A binder for this site has to handle charge and grease together. The target, a helix-turn-helix transcriptional regulator from Bacillales, presents acidic and basic side chains right beside hydrophobic ones, so covering a nonpolar patch risks burying a charge without a partner. Structures and outcomes here are all computed, and no change in binding has been checked by measurement.

The target sequence is: MYKVGKCLLLDLLNKRRMTQNDLAIELGVSRQRVNALVHNRAVMSFETALNISKILHCDMEELYEVVEVSSE

The starting binder, a nanobody, is: QVQLQESGGGLVQPGGSLRLSCTASESNRYIRIMGWYRQISGKERELVARIGIEFGAIDYSDSVKGRFTITRDNTKNTVYLQMNSLKRGDTAVYYCNALLVKGDRSSNIWGQGTQVTVSS

Computed backbone of the complex, before any changes:
Amino acid sequence: MYKVGKCLLLDLLNKRRMTQNDLAIELGVSRQRVNALVHNRAVMSFETALNISKILHCDMEELYEVVEVSSE
Amino acid sequence: QVQLQESGGGLVQPGGSLRLSCTASESNRYIRIMGWYRQISGKERELVARIGIEFGAIDYSDSVKGRFTITRDNTKNTVYLQMNSLKRGDTAVYYCNALLVKGDRSSNIWGQGTQVTVSS
Repeated sequence: MYKVGKCLLLDLLNKRRMTQNDLAIELGVSRQRVNALVHNRAVMSFETALNISKILHCDMEELYEVVEVSSE
Repeated sequence: QVQLQESGGGLVQPGGSLRLSCTASESNRYIRIMGWYRQISGKERELVARIGIEFGAIDYSDSVKGRFTITRDNTKNTVYLQMNSLKRGDTAVYYCNALLVKGDRSSNIWGQGTQVTVSS
């Protein structure tokens, strides 16, 4: 089973010289919403991840570390 | 290259109104966000209001919420800042700003500024 781990948005934004506020405006959401995503207080929906990947010109899988959760 | 031209500054009494406009020199598909910052004498440039071009999302600084309104005319590459209930503390040079995003790179473009003076 897989879970999303650390949100990688902050690193991606810094690399593009964009702020969290820039992303919030591009997405049409509040600054607080983007801050929650950056700090793992919320997990992106599929649609949010898709839109962010298009805005940042990256693959959706780049938005999170992927953590395998095993019952082994 | 995109250039920004501001207008509408001037002298007004406390409680008065002014409307700023900012026009981009040409339509440019890479412009993603436009808005205003201001510089009060002796202080750093600070956000006033920004509007997203595609979705129309707006961000105001707390100091201007409820008094200032940003709008955009898509057909004229122009954004407007309606400033109501002006206070002496709103005296500043107001700068238009545009965020351009092309691929994975971004850049900011600034206007030359327009003076707003609130004084009796």

Residues are numbered sequentially along each chain, without an antibody numbering scheme.

At the start, the binder mainly grips a helical stretch of the target. In CDR1, R32 lies against target E26, and I33 against target D22 and I25. In CDR2, R50 forms a salt bridge with target D22 and touches I25, F55 rests on target E26, and D59 hydrogen-bonds to target N21 and pairs with target R31. In CDR3, L99 meets target D22, while S106 hydrogen-bonds to the backbone of target R16 and R17. Each variant is built on the running best and compared with it.

With V101I, the binder likely ranks above the starting design in affinity. This CDR3 valine has no steady contact, whereas isoleucine reaches target M18 and E26, and binder R50 gains a hydrogen bond to target N21. The extra carbon plausibly closes a gap beside the methionine. V101I is carried forward.

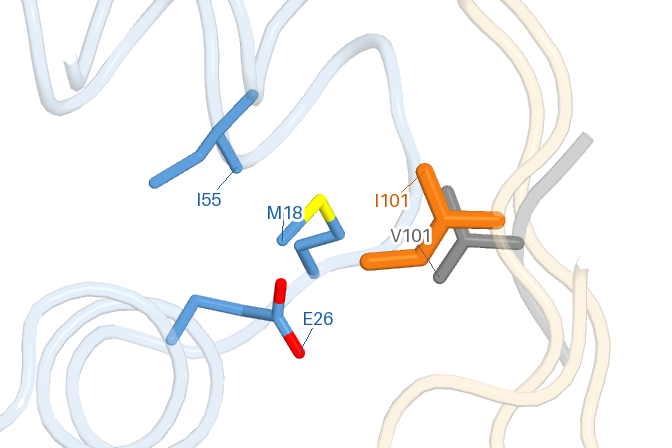
V101I is shown near target M18, E26 and I55, with the old side chain gray, the new one orange and target residues blue. The close-ups each come from a single predicted structure, whose polar contacts are dashed; the text goes by what most predictions agree on, which may be fewer bonds.

The R32L+I33M variant is predicted to reduce affinity sharply. In the running best, binder R32 both touches and forms a salt bridge with target E26, and I33 covers target D22 and I25. The variant cannot be placed reliably on the target, so there are no new contacts to read. Losing the charge or the branched shape could be responsible.

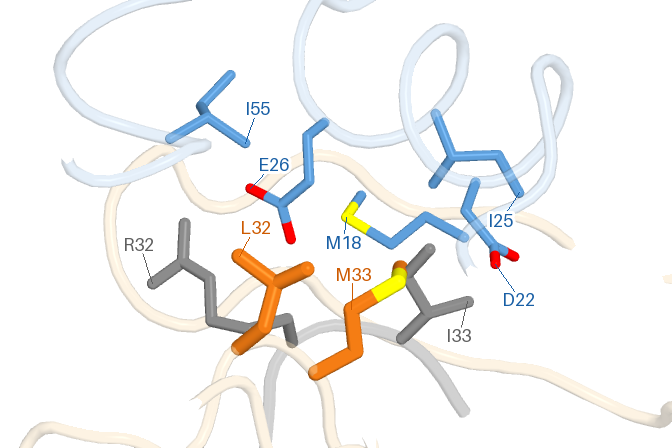
R32L+I33M is shown with target M18, D22, I25, E26 and I55.

Computationally, the binder carrying G52H+S106D binds far less favorably than the running best, and its position is uncertain. G52 in CDR2 only grazes target I25, and histidine may not fit there. Aspartate at 106 lacks the hydroxyl with which serine can donate a hydrogen bond to the backbone of target R16 and R17. Either could explain the drop.

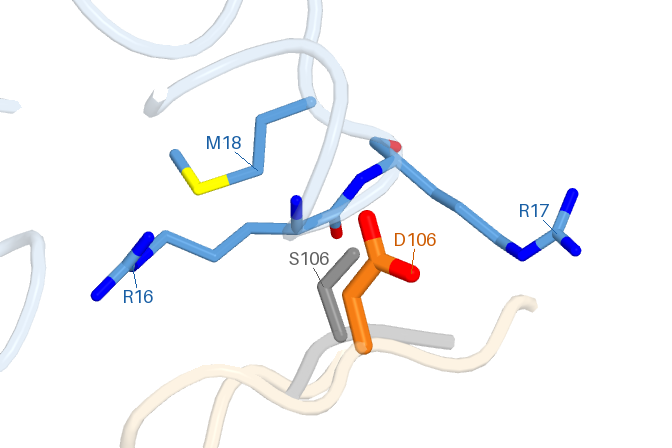
S106D is laid onto the earlier design's pose beside target R16, R17 and M18.

Against the target, R32K+I33V is expected to make a much worse binder, without a dependable bound structure. Lysine keeps the charge facing target E26, and valine keeps a branched hydrophobe facing target D22 and I25, but both are shorter than the originals. Reach may matter at one or both positions.

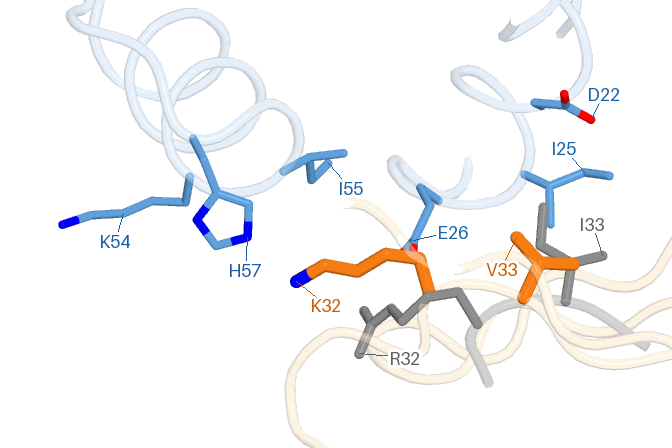
R32K+I33V is shown with target D22, I25, E26, K54, I55 and H57.

With R50L, predicted binding falls below the running best, and no clear binding arrangement emerges. Leucine might still touch target I25, but it cannot replace arginine's salt bridge to target D22 or hydrogen bond to N21. This lone substitution suggests that those polar interactions matter.

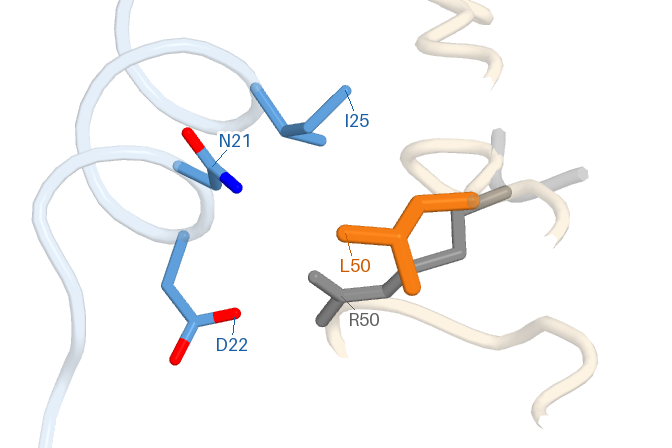
R50L is shown with target N21, D22 and I25.

The D104Q+R105D variant is modelled as affinity-enhancing. In CDR3, D104 only leans on target R16. Glutamine keeps that contact, reaches target H57 and hydrogen-bonds to its backbone. R105 has no steady partner, whereas aspartate forms a salt bridge with target R17, and binder S106 adds a hydrogen bond from its own backbone to R17. Replacing a positive charge near an arginine with a negative one makes chemical sense, though the gain belongs to the pair. Both are kept.

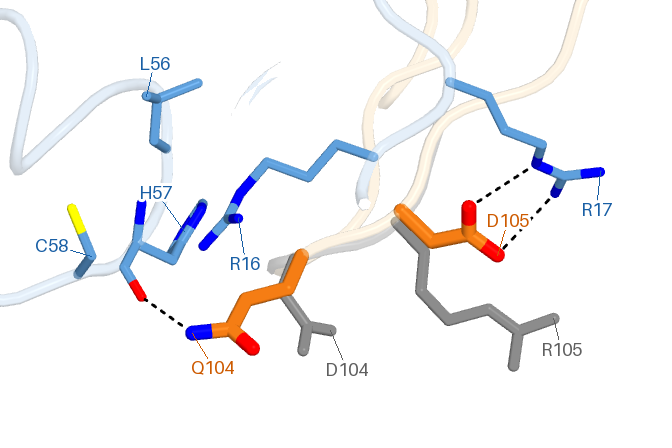
D104Q+R105D is shown with target R16, R17, L56, H57 and C58.

In the computation, the binder carrying D59E+L99N fares far worse than the running best and has no trustworthy placement. Glutamate may overshoot the hydrogen bond that D59 makes to target N21, while asparagine puts a smaller, polar group where L99 meets target D22. The two effects cannot be separated.

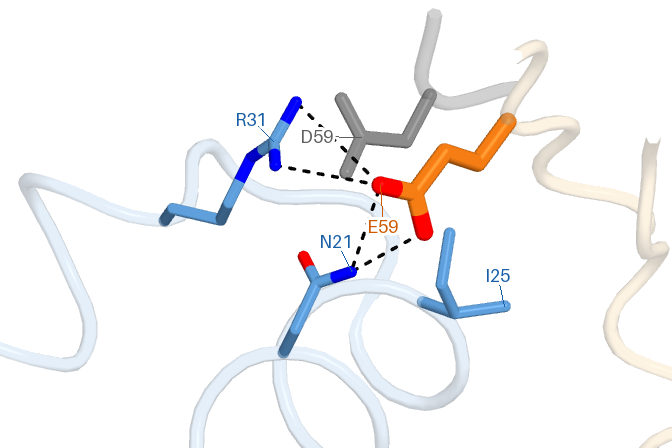
D59E is shown with target N21, I25 and R31.

L99Y makes for a much weaker binder in the prediction. Leucine sits against target D22, but with tyrosine the complex is no longer well defined. The ring may be too bulky for that space, even though its hydroxyl could in principle bond to an aspartate.

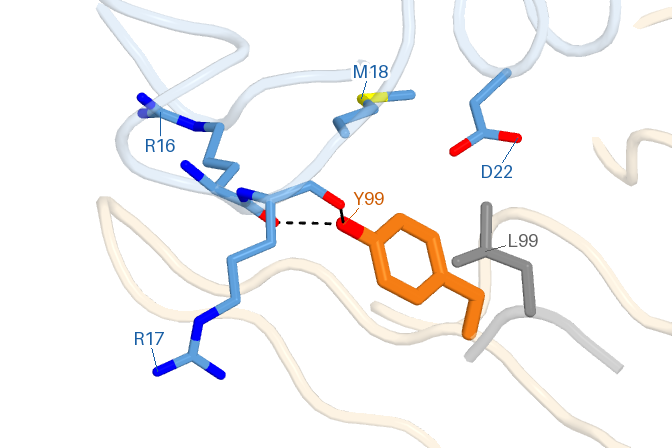
L99Y is shown with target R16, R17, M18 and D22.

With F55V, the binder is predicted to bind better than the running best. Phenylalanine rests on target E26, while valine only brushes target I25, E26 and G28. The contacts do not explain the gain, though a smaller side chain might let CDR2 settle more comfortably. F55V is carried forward.

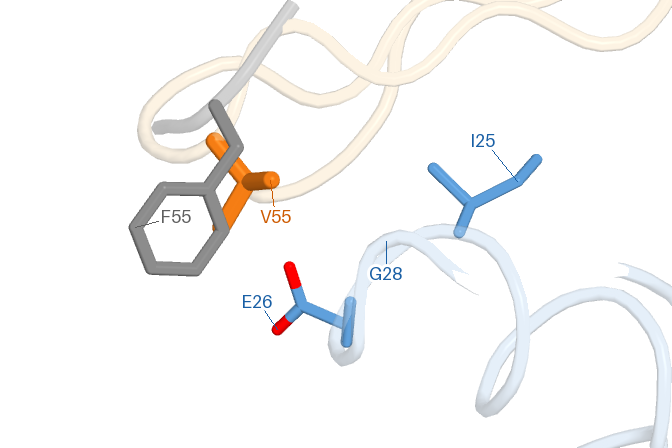
F55V is shown with target I25, E26 and G28.

The S106V variant is computed to be roughly affinity-neutral. Serine's hydrogen bonds with target R16 and R17 give way to valine packing against target R16 and M18, and binder D105 loses its salt bridge to R17. Nonpolar contact seems to offset the polar losses, so the hydroxyl is not indispensable. The running best keeps serine.

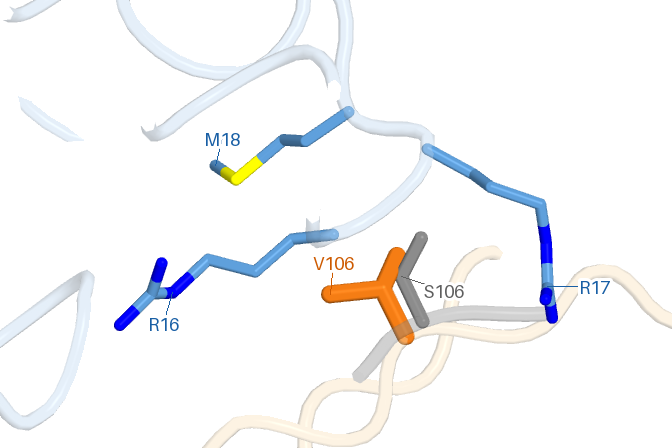
S106V is shown with target R16, R17 and M18.

Computationally, the binder carrying I101F binds comparably to the running best. Isoleucine touches target M18 and E26; phenylalanine keeps M18, leaves E26 and reaches target R16, L56 and H57. Binder R32 gains hydrogen bonds to target H57 and the backbone of I55, but binder Q104 stops packing against H57. The wider footprint looks like an even trade, and isoleucine stays.

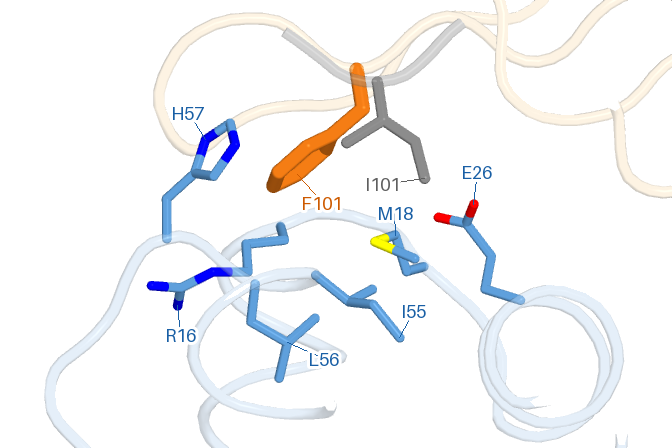
I101F is shown with target R16, M18, E26, I55, L56 and H57.

Against the target, Y30D+G103D is expected to make a better binder. Position 30 in CDR1 has no steady contact as either residue, and position 103 in CDR3 keeps the same backbone hydrogen bond to target H57. The contacts leave this unexplained, although added negative charge might suit the target's basic side chains. Both substitutions join the running best.

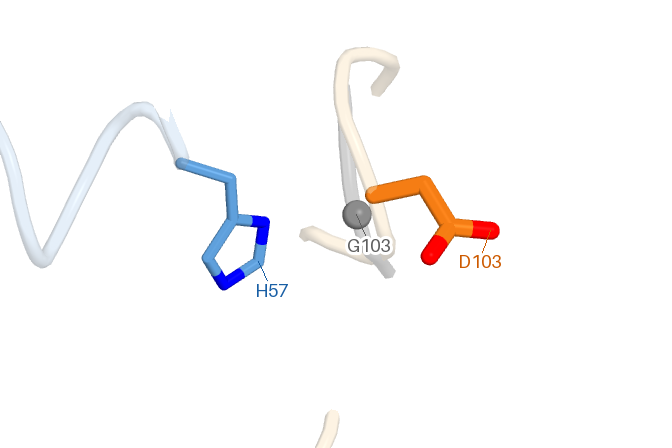
G103D is shown with target H57.

With A57D, predicted affinity ranks far below the running best, and the binder's placement becomes unreliable. This CDR2 alanine lies against target I25. Aspartate would press a charge onto that hydrophobic side chain, close to acidic target E26, which is probably costly.

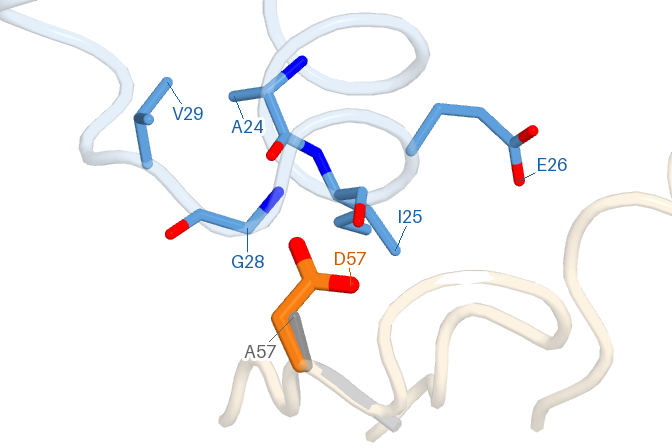
A57D is laid onto the earlier design's pose beside target A24, I25, E26, G28 and V29.

The D105L variant is predicted to be strongly affinity-reducing. Leucine touches target R16 but gives up the salt bridge to target R17. Elsewhere, binder D59 loses the contact it has by now with target I25, binder I101 leaves target E26, and binder D103 loses its backbone bond to target H57. Aspartate may help hold the wider interface in register, though S106V shows that the salt bridge can be lost at little predicted cost.

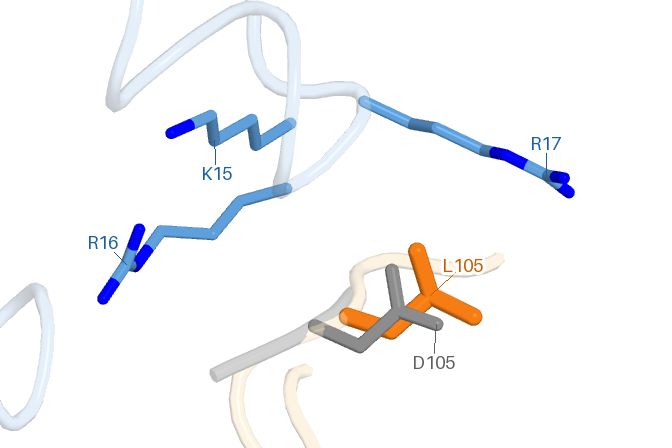
D105L is shown with target K15, R16 and R17.

As modelled, the binder carrying D59W+D105Y binds far less favorably than the running best and finds no convincing orientation. Large aromatics replace both the aspartate that meets target N21 and I25 and the one paired with target R17. Crowding or lost polar partners could be responsible at either position.

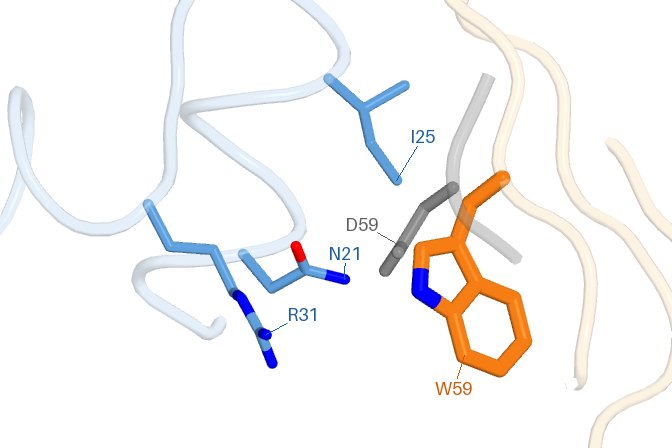
D59W is shown with target N21, I25 and R31.

I33K+S106D makes for a much worse binder by prediction, with no reliable complex. Lysine could in principle pair with target D22, but it removes isoleucine's hydrophobic cover of target I25. Aspartate again replaces the serine that bonds to target R16 and R17 and now also touches M18. Neither substitution is tested alone, so the cause stays open.

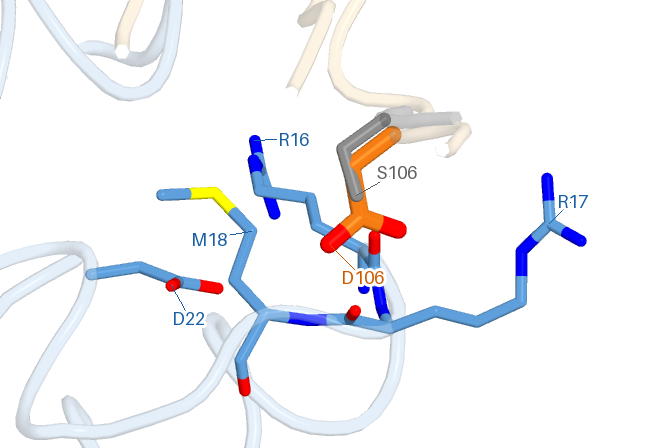
S106D is laid onto the earlier design's pose beside target R16, R17, M18 and D22.

With D59E+L99P, the binder likely ranks far below the running best in affinity, and its bound position is unresolved. Glutamate lengthens the side chain facing target N21 and I25. Proline removes leucine's reach toward target D22 and may distort the base of CDR3. Since L99Y alone is predicted to be very damaging, position 99 could account for the loss by itself.

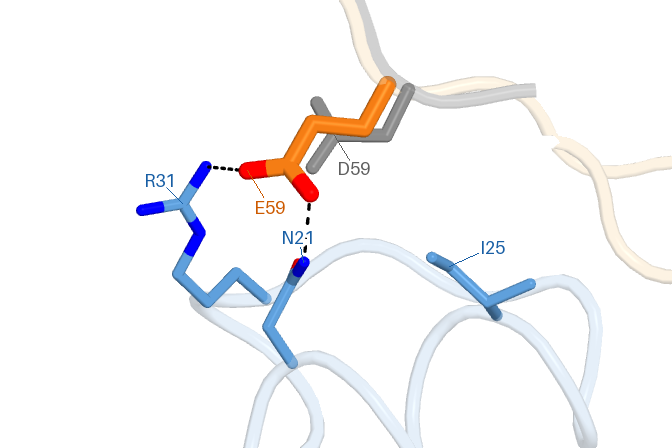
D59E is shown with target N21, I25 and R31.

The D59K variant is computed to weaken binding greatly, leaving no credible docked structure. Lysine replaces the short acid that bonds to target N21 and touches I25 with a long base near target R31. Charge reversal may contribute, but both D59E pairs also fare badly, so length may matter too.

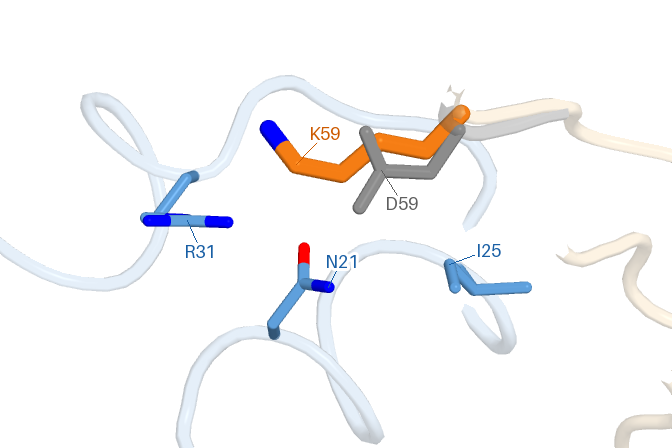
D59K is laid onto the earlier design's pose beside target N21, I25 and R31.

The best design overall carries Y30D+F55V+V101I+G103D+D104Q+R105D. It is predicted to bind far better than the start, with a confidently modelled interface.

Its sequence is: QVQLQESGGGLVQPGGSLRLSCTASESNRDIRIMGWYRQISGKERELVARIGIEVGAIDYSDSVKGRFTITRDNTKNTVYLQMNSLKRGDTAVYYCNALLIKDQDSSNIWGQGTQVTVSS

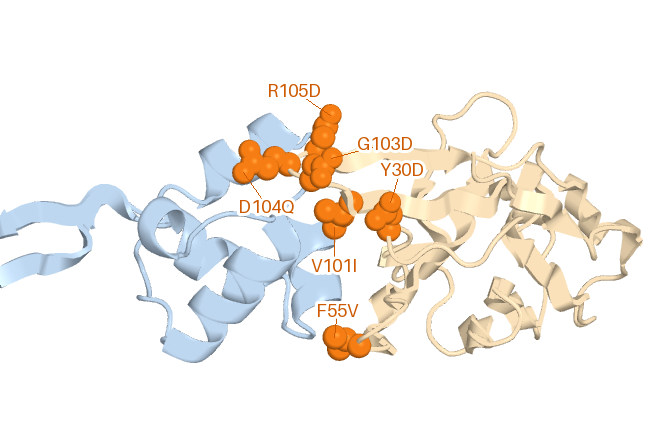
The final complex is shown with the target pale blue, the binder pale orange and side chains that differ from the start as orange spheres.

On the target's helical stretch from N21 to E26, the predictions favor closely fitted side chains. Binder R50 supplies a positive partner for target D22, L99 packs against the same residue, D59 offers a short acid to target N21, and A57 puts a small nonpolar group on target I25. R32 facing target E26 and I33 facing target D22 and I25 are also worth keeping, though they are only tested in pairs. At binder position 55, valine is preferred to phenylalanine.

Around target R16, R17, M18 and H57, the predictions allow more freedom in CDR3. They favor a hydrophobe larger than valine at 101, glutamine at 104 together with aspartate at 105, and serine or valine at 106. The aspartates at 30 and 103 help as a pair, for unclear reasons. The predictions argue against leucine at 50 or 105, an acid at 57, a base at 59 and a bulky ring at 99, and less certainly against aspartate at 106.